Changing a nanobody against a Chloroflexota cupin protein

The target is a cupin type-2 domain-containing protein from Chloroflexota, possibly represented here by a single domain. The site is a patch of strands and neighbouring loops that mixes hydrophobic, polar and acidic side chains.

Target sequence: MKKLKATIHKFSGHWPLKLRWENQRSRDYHASHVSSVSETWLIGKPEGAENFAMRYYKVGEEGFSRKEQHPYDHGILILHGQGLVHLGDSDHPISQGDVVYIPADMEHQLINTSQEPLGFLCIIPARREKNGAVVWADENIVFD

Starting nanobody sequence: EVQLVESGGGLVQAGGSLRLSCVASGIISEKAALAWYRQPPGNERDWVATILRKRTFYADSVKGRFTVSRDNAKNTLYLQMNSLEPEDTATYYCWDDSRLIWGQGTLVTVSS

Predicted complex (target, then binder):
């Protein structure tokens, strides 16, 4: 019988400015229309996740995520900071403790409106079918 | 230490216009947002508009009617309100996202 394996990533940072976990996979985004964003993958393919992935995003001062839409939904929990979220044709303020559900195919962007970092957890499907094959959400990501 | 003082509220007929001002007693950071909120009678405070540098954002209910702007030399935030409707009746508050402070509010009443 297959042996189930759980994973614990121990928190090794400090709230709210230096969130870190043991064995974290992180990268800084350096692309057009993305400013001051880092991404940490907490749950994904290495953990054996089949249904969901979990990521921590940090958006620095004057920072914003890319304006995007995807064929899957997102669950977001704001861990610290202040911002705005673009959702379809609307904008909404967000702050620590807020939960944002983003339906599939809805255009979205998170924007830091303060001088403190905006940090949030983002949950997405761990994998999806593409052309008859299973593709993981963290496939082909190069981490620092 | 820094205070925000709103002004320009008053009574206006539906379809009319008002311009609100929010003057800060000190320098306001350009790296954080300034915003307008409003509290209708008997209701919670609702977001109206935000300005961050040159970018502006609006609640759906005011898009196309309200314009937020700032004058950094005067440490002043403005809200131009056009095509006013009775549902715009509220106390309007200024918010500084860098200091997390509110102004005292200015009342706008829109009569039918």
């Amino acid at each position: 019988m297959k042996k189930l394996k759980a994973t614990i990533h121990k928190f090794s940072g400090h709230w709210p400015l230096k969130l870190r976990w043991e064995n974290q996979r992180s990268r800084d985004y350096h692309a057009s229309h993305v400013s001051s964003v880092s991404e940490t993958w907490l749950i994904g393919k290495p953990e054996g996740a089949e249904n969901f992935a979990m990521r921590y995003y940090k958006v620095g001062e004057e920072g914003f995520s890319r304006k995007e839409q995807h064929p899957y939904d997102h669950g977001i929990l704001i861990l610290h900071g202040q911002g705005l979220v673009h959702l379809g044709d609307s904008d909404h303020p967000i702050s620590q403790g807020d939960v944002v559900y983003i339906p599939a195919d809805m255009e979205h962007q998170l924007i830091n409106t303060s001088q403190e970092p905006l940090g949030f957890l983002c949950i997405i499907p761990a994998r999806r079918e593409k052309n008859g094959a299973v593709v993981w959400a963290d496939e082909n990501i190069v981490f620092d | 230490e820094v205070q925000l003082v709103e002004s320009g509220g008053g009574l206006v007929q539906a379809g009319g216009s008002l311009r609100l001002s929010c003057v800060a007693s000190g320098i306001i950071s350009e790296k954080a947002a300034l915003a307008w909120y409003r509290q209708p009678p008997g209701n919670e405070r609702d977001w109206v508009a935000t300005i961050l540098r040159k970018r502006t954002f609006y609640a759906d209910s005011v898009k196309g009617r309200f314009t937020v702007s700032r004058d950094n030399a005067k440490n002043t935030l403005y809200l131009q309100m056009n095509s006013l409707e009775p549902e715009d009746t509220a106390t309007y508050y200024c918010w500084d996202d860098s200091r997390l402070i509110w102004g005292q509010g200015t009342l706008v009443t829109v009569s039918s």

All structures here are predicted, and the effect of each change is inferred from computation rather than measured.

In the starting model, the nanobody's W47, T50 and F57 gather around L84 on a target strand. Its CDR1 loop runs along target T113, S114 and Q115, while K31 in CDR1 and R53 in CDR2 face the target's acidic loop at E61 and E62. CDR3 lies against target Q82 and T113. Residues are numbered sequentially along each chain, not by an antibody scheme.

1. With L52Q and F57I in CDR2 and S98L in CDR3, the candidate ranks far lower than the starting design. F57 had rested against target L84, D91 and I111, whereas L52 and S98 only grazed the target. The candidate has no reliable placement, so its contacts cannot be read. Losing the aromatic ring is a plausible cause, but the changes cannot be separated. The starting design stays.

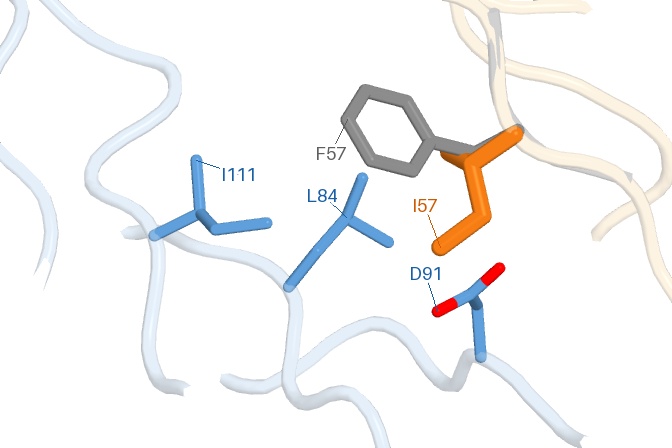
F57I overlaid on the earlier pose, with the old side chain in gray, the new one in orange and target L84, D91 and I111 in blue. Here and below, any dashes link polar atoms that lie close in one sampled model; the text counts only contacts that most of the models share.

2. Combining K31S in CDR1 with T50N and F57V in CDR2 also ranks far lower. K31 had stretched along target E61, E62 and Q115, and both T50 and F57 had met target L84. Serine gives up reach and positive charge, asparagine is more polar than threonine, and valine covers less than phenylalanine. Any of these could explain why no dependable pose emerges.

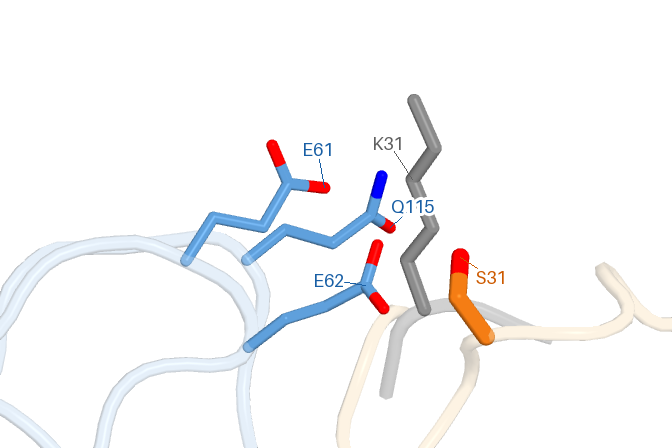
K31S overlaid on the earlier pose, beside target E61, E62 and Q115.

3. The candidate carrying K31T and A33Q in CDR1 and L100H in CDR3 ranks far lower. A33 had sat against target T113, their backbones joined by a hydrogen bond, and such a close approach may leave little room for glutamine. The other changes alter side chains that had touched the target's acidic loop and Q82. With the new pose uncertain, crowding is only one possibility.

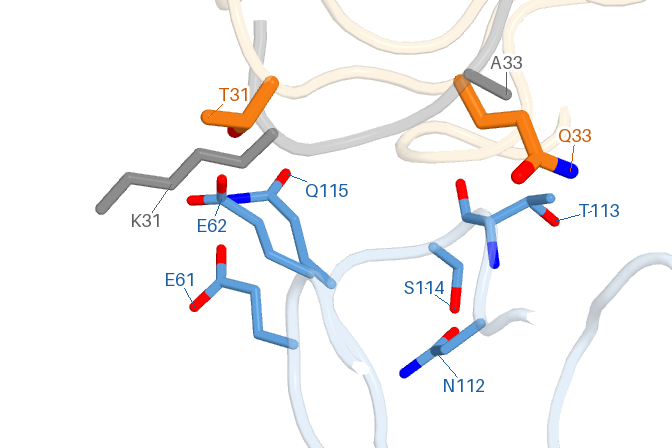
A33Q and K31T overlaid on the earlier pose, with target E61, E62 and N112 through Q115.

4. A33Y in CDR1, together with F57I and Y58I in CDR2, gives a candidate that ranks far lower. It cannot be placed with confidence. Tyrosine adds bulk where A33 closely approached target T113, while F57I removes the ring that covered target L84 and I111. Y58 had only brushed target D91, making it a less obvious suspect, though it cannot be excluded.

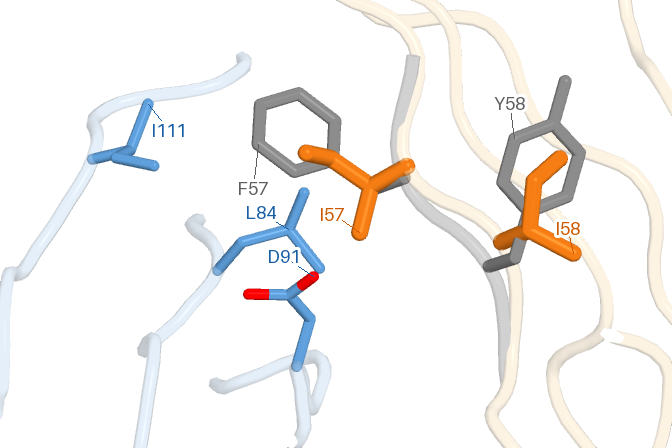
F57I and Y58I overlaid on the earlier pose, near target L84, D91 and I111.

5. On its own, R55S in CDR2 ranks far lower. The arginine had only skimmed target F64, Q109 and I111, yet with serine the nanobody has no reliable pose. Such light contacts do not explain so large a drop, a reminder that a seemingly peripheral residue can matter.

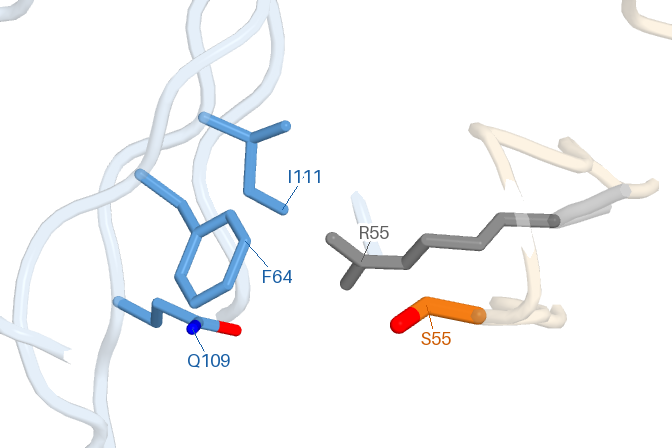
R55S beside target F64, Q109 and I111.

6. The single CDR3 change D97Y ranks higher than the starting design. Aspartate had lain against target Q82, T113 and S114, with a hydrogen bond to T113. Tyrosine covers the same residues without that bond, and the nanobody's L100 eases away from target Q82. A broad, neutral ring probably suits this surface better than a carboxylate, which is costly to remove from water. D97Y is carried forward into the best design so far.

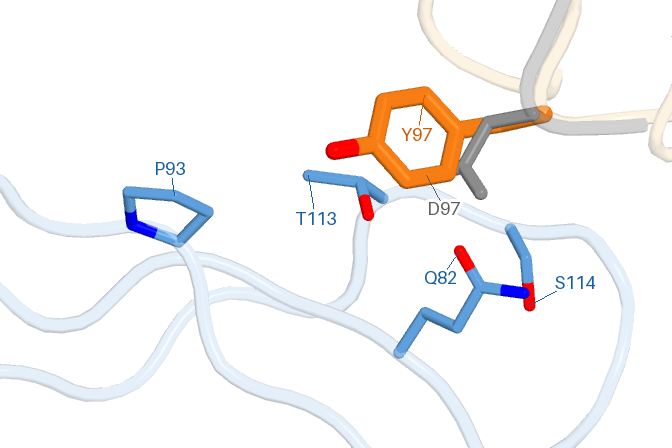
D97Y with target Q82, P93, T113 and S114.

7. R55P in CDR2 ranks far lower than the best design so far. Arginine's faint contact with target F64 and I111 disappears, and the effects extend to CDR1: K31 leaves target E61, A32 leaves target S114, and A33 loses its backbone hydrogen bond with target T113. Proline restricts the backbone and may shift how the nanobody sits, although the serine result suggests that losing arginine is itself costly.

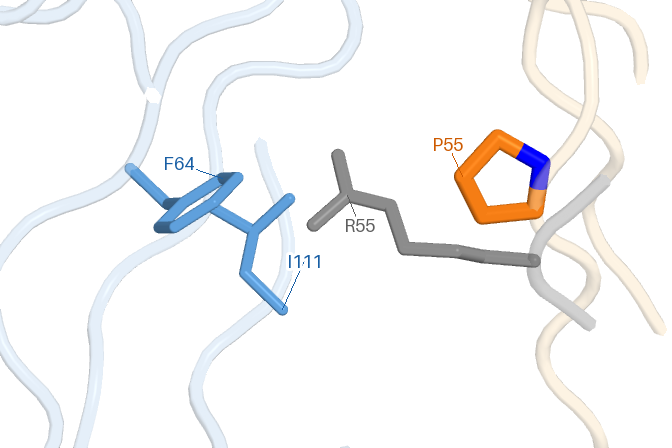
R55P beside target F64 and I111.

8. A candidate with A32G, R55F and Y97R, one change in each CDR, ranks far lower. A32 had touched target S114 and Q115, R55 had grazed target F64 and I111, and Y97 had covered target Q82, T113 and S114. No trustworthy pose remains. A more flexible CDR1, the loss of R55 and a charge in place of the Y97 ring could each contribute.

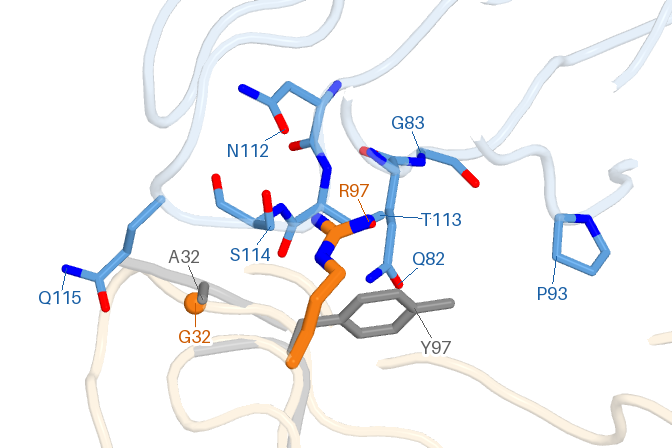
Y97R and A32G overlaid on the earlier pose, near target Q82, P93 and N112 through Q115.

9. Changing S29T in CDR1, F57V in CDR2 and W95Q in CDR3 leaves the candidate ranked far lower. S29 and W95 had made only glancing contact with target Q115 and Q82, respectively, so the loss of F57's packing around target L84 is the most visible cost. However, the new pose is unresolved, and replacing a large tryptophan could also disturb the nanobody's own structure.

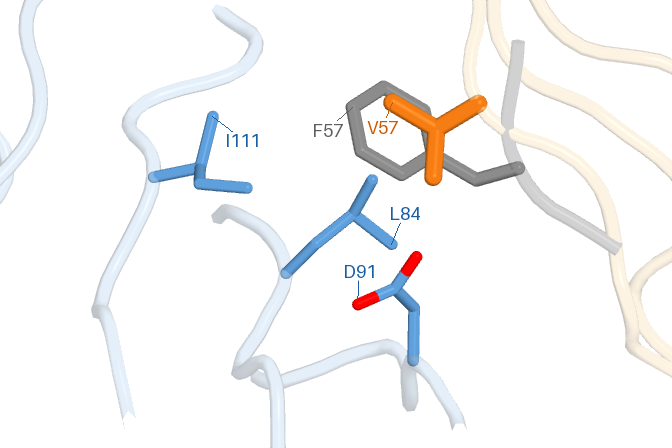
F57V with target L84, D91 and I111.

10. K31R in CDR1 ranks about the same as the best design so far. Arginine keeps lysine's contacts with target E61, E62 and Q115 and adds salt bridges to the glutamates. Exposed charge pairs compete with water, which may be why they bring no clear gain. K31 is retained.

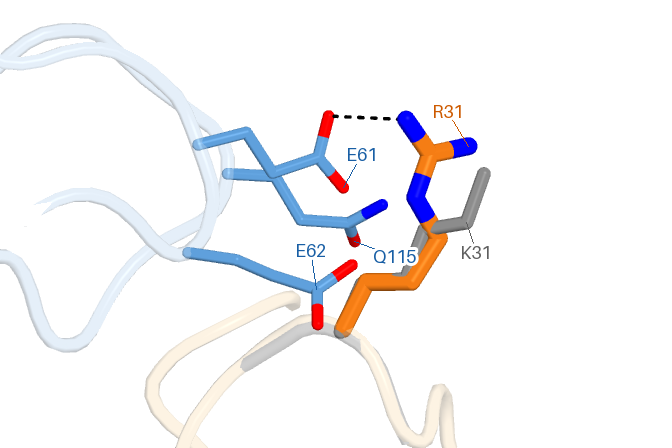
K31R beside target E61, E62 and Q115.

11. With A33G in CDR1 and S98A and L100K in CDR3, the candidate ranks higher. Glycine gives up alanine's packing against target T113 but preserves the backbone hydrogen bond. Where S98 had leaned on target Q115, A98 hydrogen-bonds to it through its backbone. K100 trades leucine's slight contact with target Q82 for a salt bridge to target E116. The new polar contacts plausibly help, though no change is isolated. All three join the best design so far.

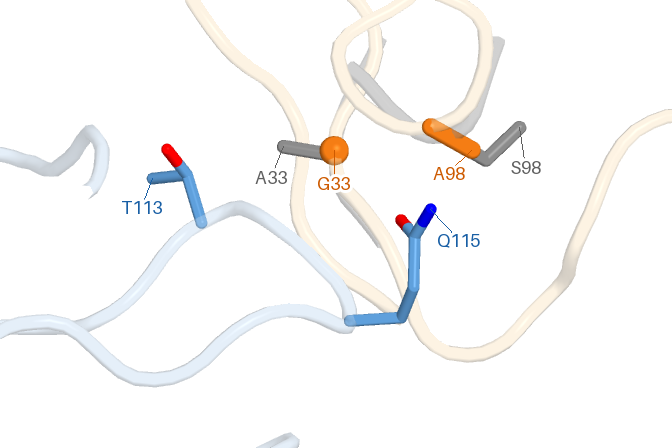
A33G and S98A with target T113 and Q115.

12. Reversing a CDR3 charge with K100D ranks far lower. The salt bridge to target E116 is gone, and aspartate finds no lasting partner. A new hydrogen bond from the nanobody's S29 to target Q115 does not compensate. This lone change suggests that a short, negative side chain is poorly suited to a position near the target's glutamate.

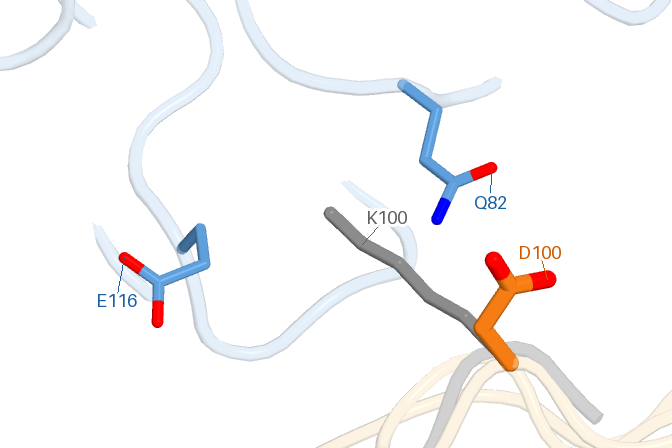
K100D near target Q82 and E116.

13. F57Y in CDR2, combined with the CDR3 reversions Y97D and A98S, ranks lower. Y57 meets target L84 and I111 as phenylalanine did. D97 hydrogen-bonds to target Q82, T113 and the S114 backbone, and K31 gains contact with target Q115. However, S98 lacks the backbone bond to that glutamine, and K100 loses its salt bridge to target E116. The added hydrogen bonds apparently fail to offset the other differences.

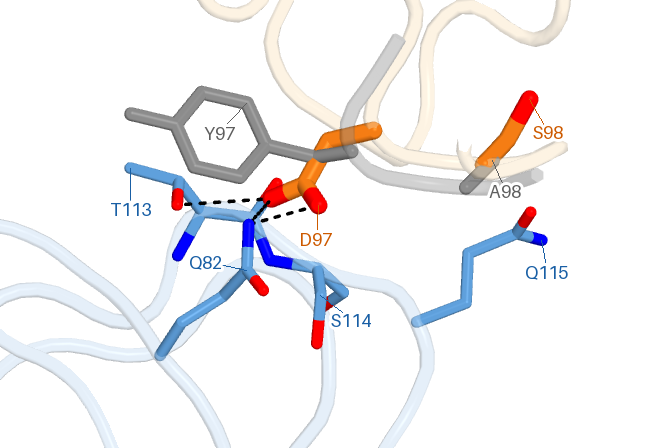
Y97D and A98S with target Q82, T113, S114 and Q115.

14. Tested alone, Y97R in CDR3 ranks far lower. Tyrosine had spread across target Q82, T113 and S114, and with arginine the model finds no convincing placement. Since aspartate also ranks below tyrosine, this patch seems to prefer a neutral ring to either charged residue.

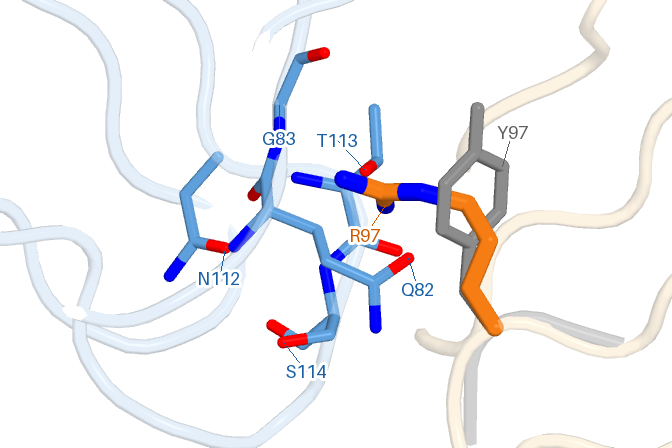
Y97R overlaid on the earlier pose, with target Q82, G83, N112, T113 and S114.

15. The candidate with I28T and S29N in CDR1 and F57W in CDR2 ranks higher. Tryptophan keeps phenylalanine's contacts with target L84 and I111 and also reaches target D91. Position 28 still makes no stable contact, N29 just brushes target Q115, and K31's packing against target E61 becomes a salt bridge. The larger ring is an appealing explanation, but the CDR1 changes may contribute by adjusting their loop. All three are carried forward.

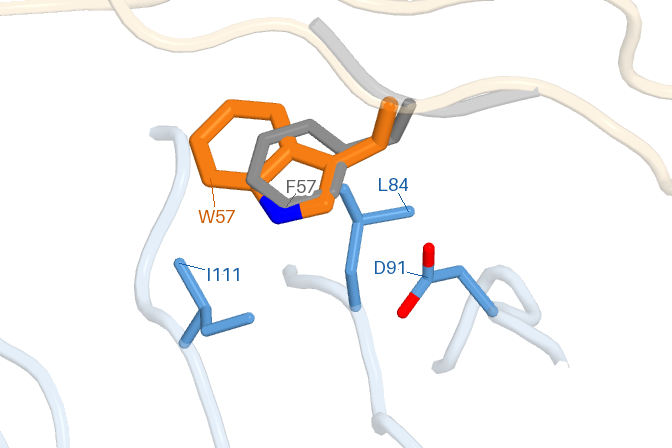
F57W with target L84, D91 and I111.

16. T50I in CDR2 ranks far lower than the best design so far. Both side chains touch target L84, so the local contact does not explain the result. Elsewhere, R53 gains packing against target E62, while W95 loses a hydrogen bond it had been making to target Q82. Isoleucine's extra bulk or missing hydroxyl may disturb neighbouring side chains.

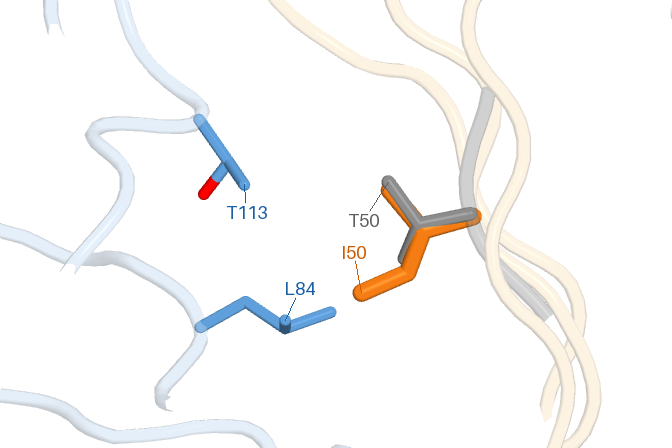
T50I beside target L84 and T113.

17. Together, G33A in CDR1, R55Y in CDR2 and K100R in CDR3 rank lower. A33 keeps the backbone bond and restores packing against target T113, but Y55 loses the contact that arginine now makes with target F64. R100 lies against target Q82 instead of pairing with target E116. That glutamine also gains a hydrogen bond from the Y97 backbone and loses the one from W95. The cause cannot be assigned, but keeping a charge evidently need not keep its salt bridge.

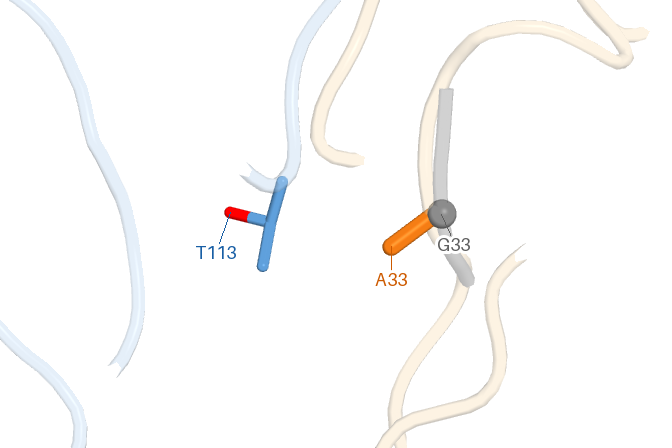
G33A next to target T113.

18. The CDR2 change R53L ranks lower. Leucine still touches target E62 but cannot form arginine's salt bridge, and the nanobody's K31 also loses its bridge to target E61. The acidic loop appears to favor a positive partner over a hydrophobic one, and R53 stays.

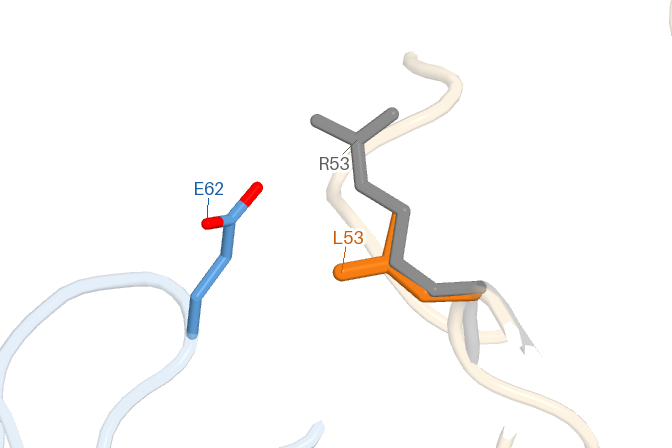
R53L beside target E62.

The best design overall is candidate 15, which carries I28T, S29N, A33G, F57W, D97Y, S98A and L100K. It ranks far higher than the starting design and its interface is confidently predicted, although whether it really binds is unknown.

Final nanobody sequence: EVQLVESGGGLVQAGGSLRLSCVASGITNEKAGLAWYRQPPGNERDWVATILRKRTWYADSVKGRFTVSRDNAKNTLYLQMNSLEPEDTATYYCWDYARKIWGQGTLVTVSS

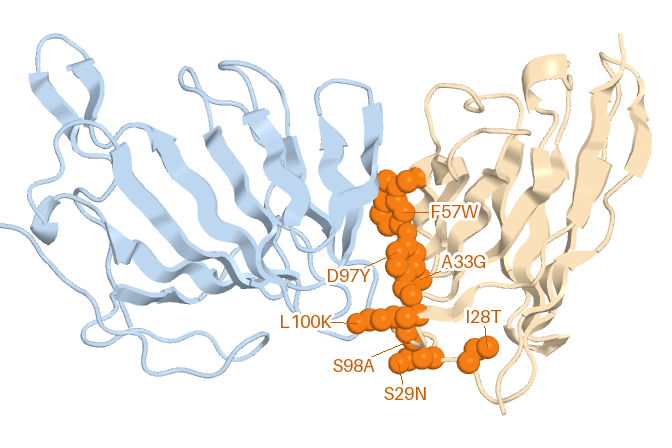
The whole final complex, with the target in pale blue, the nanobody in pale orange and side chains that differ from the start as orange spheres.

For this target, the predictions favor aromatic side chains at nanobody positions 57 and 97. Y97, lying over target Q82, T113 and S114, is supported by single changes. W57 joins W47 around target L84 and D91, though its benefit appears only alongside other changes. The models also favor glycine or alanine at position 33, where the backbone pairs with target T113, and the best design adds hydrogen bonds from W95 to target Q82 and from the A98 backbone to target Q115.

Around these contacts, the predictions favor positive side chains facing the target's glutamates: lysine or arginine at 31 near target E61, arginine at 53 for target E62, and lysine at 100 for target E116. They also favor keeping T50 and R55, which matter more than their modest contacts suggest. They disfavor a charge at 97, aspartate at 100 and leucine at 53. On the weaker evidence of combined changes, they also disfavor bulky residues at 33 and small aliphatic ones at 57.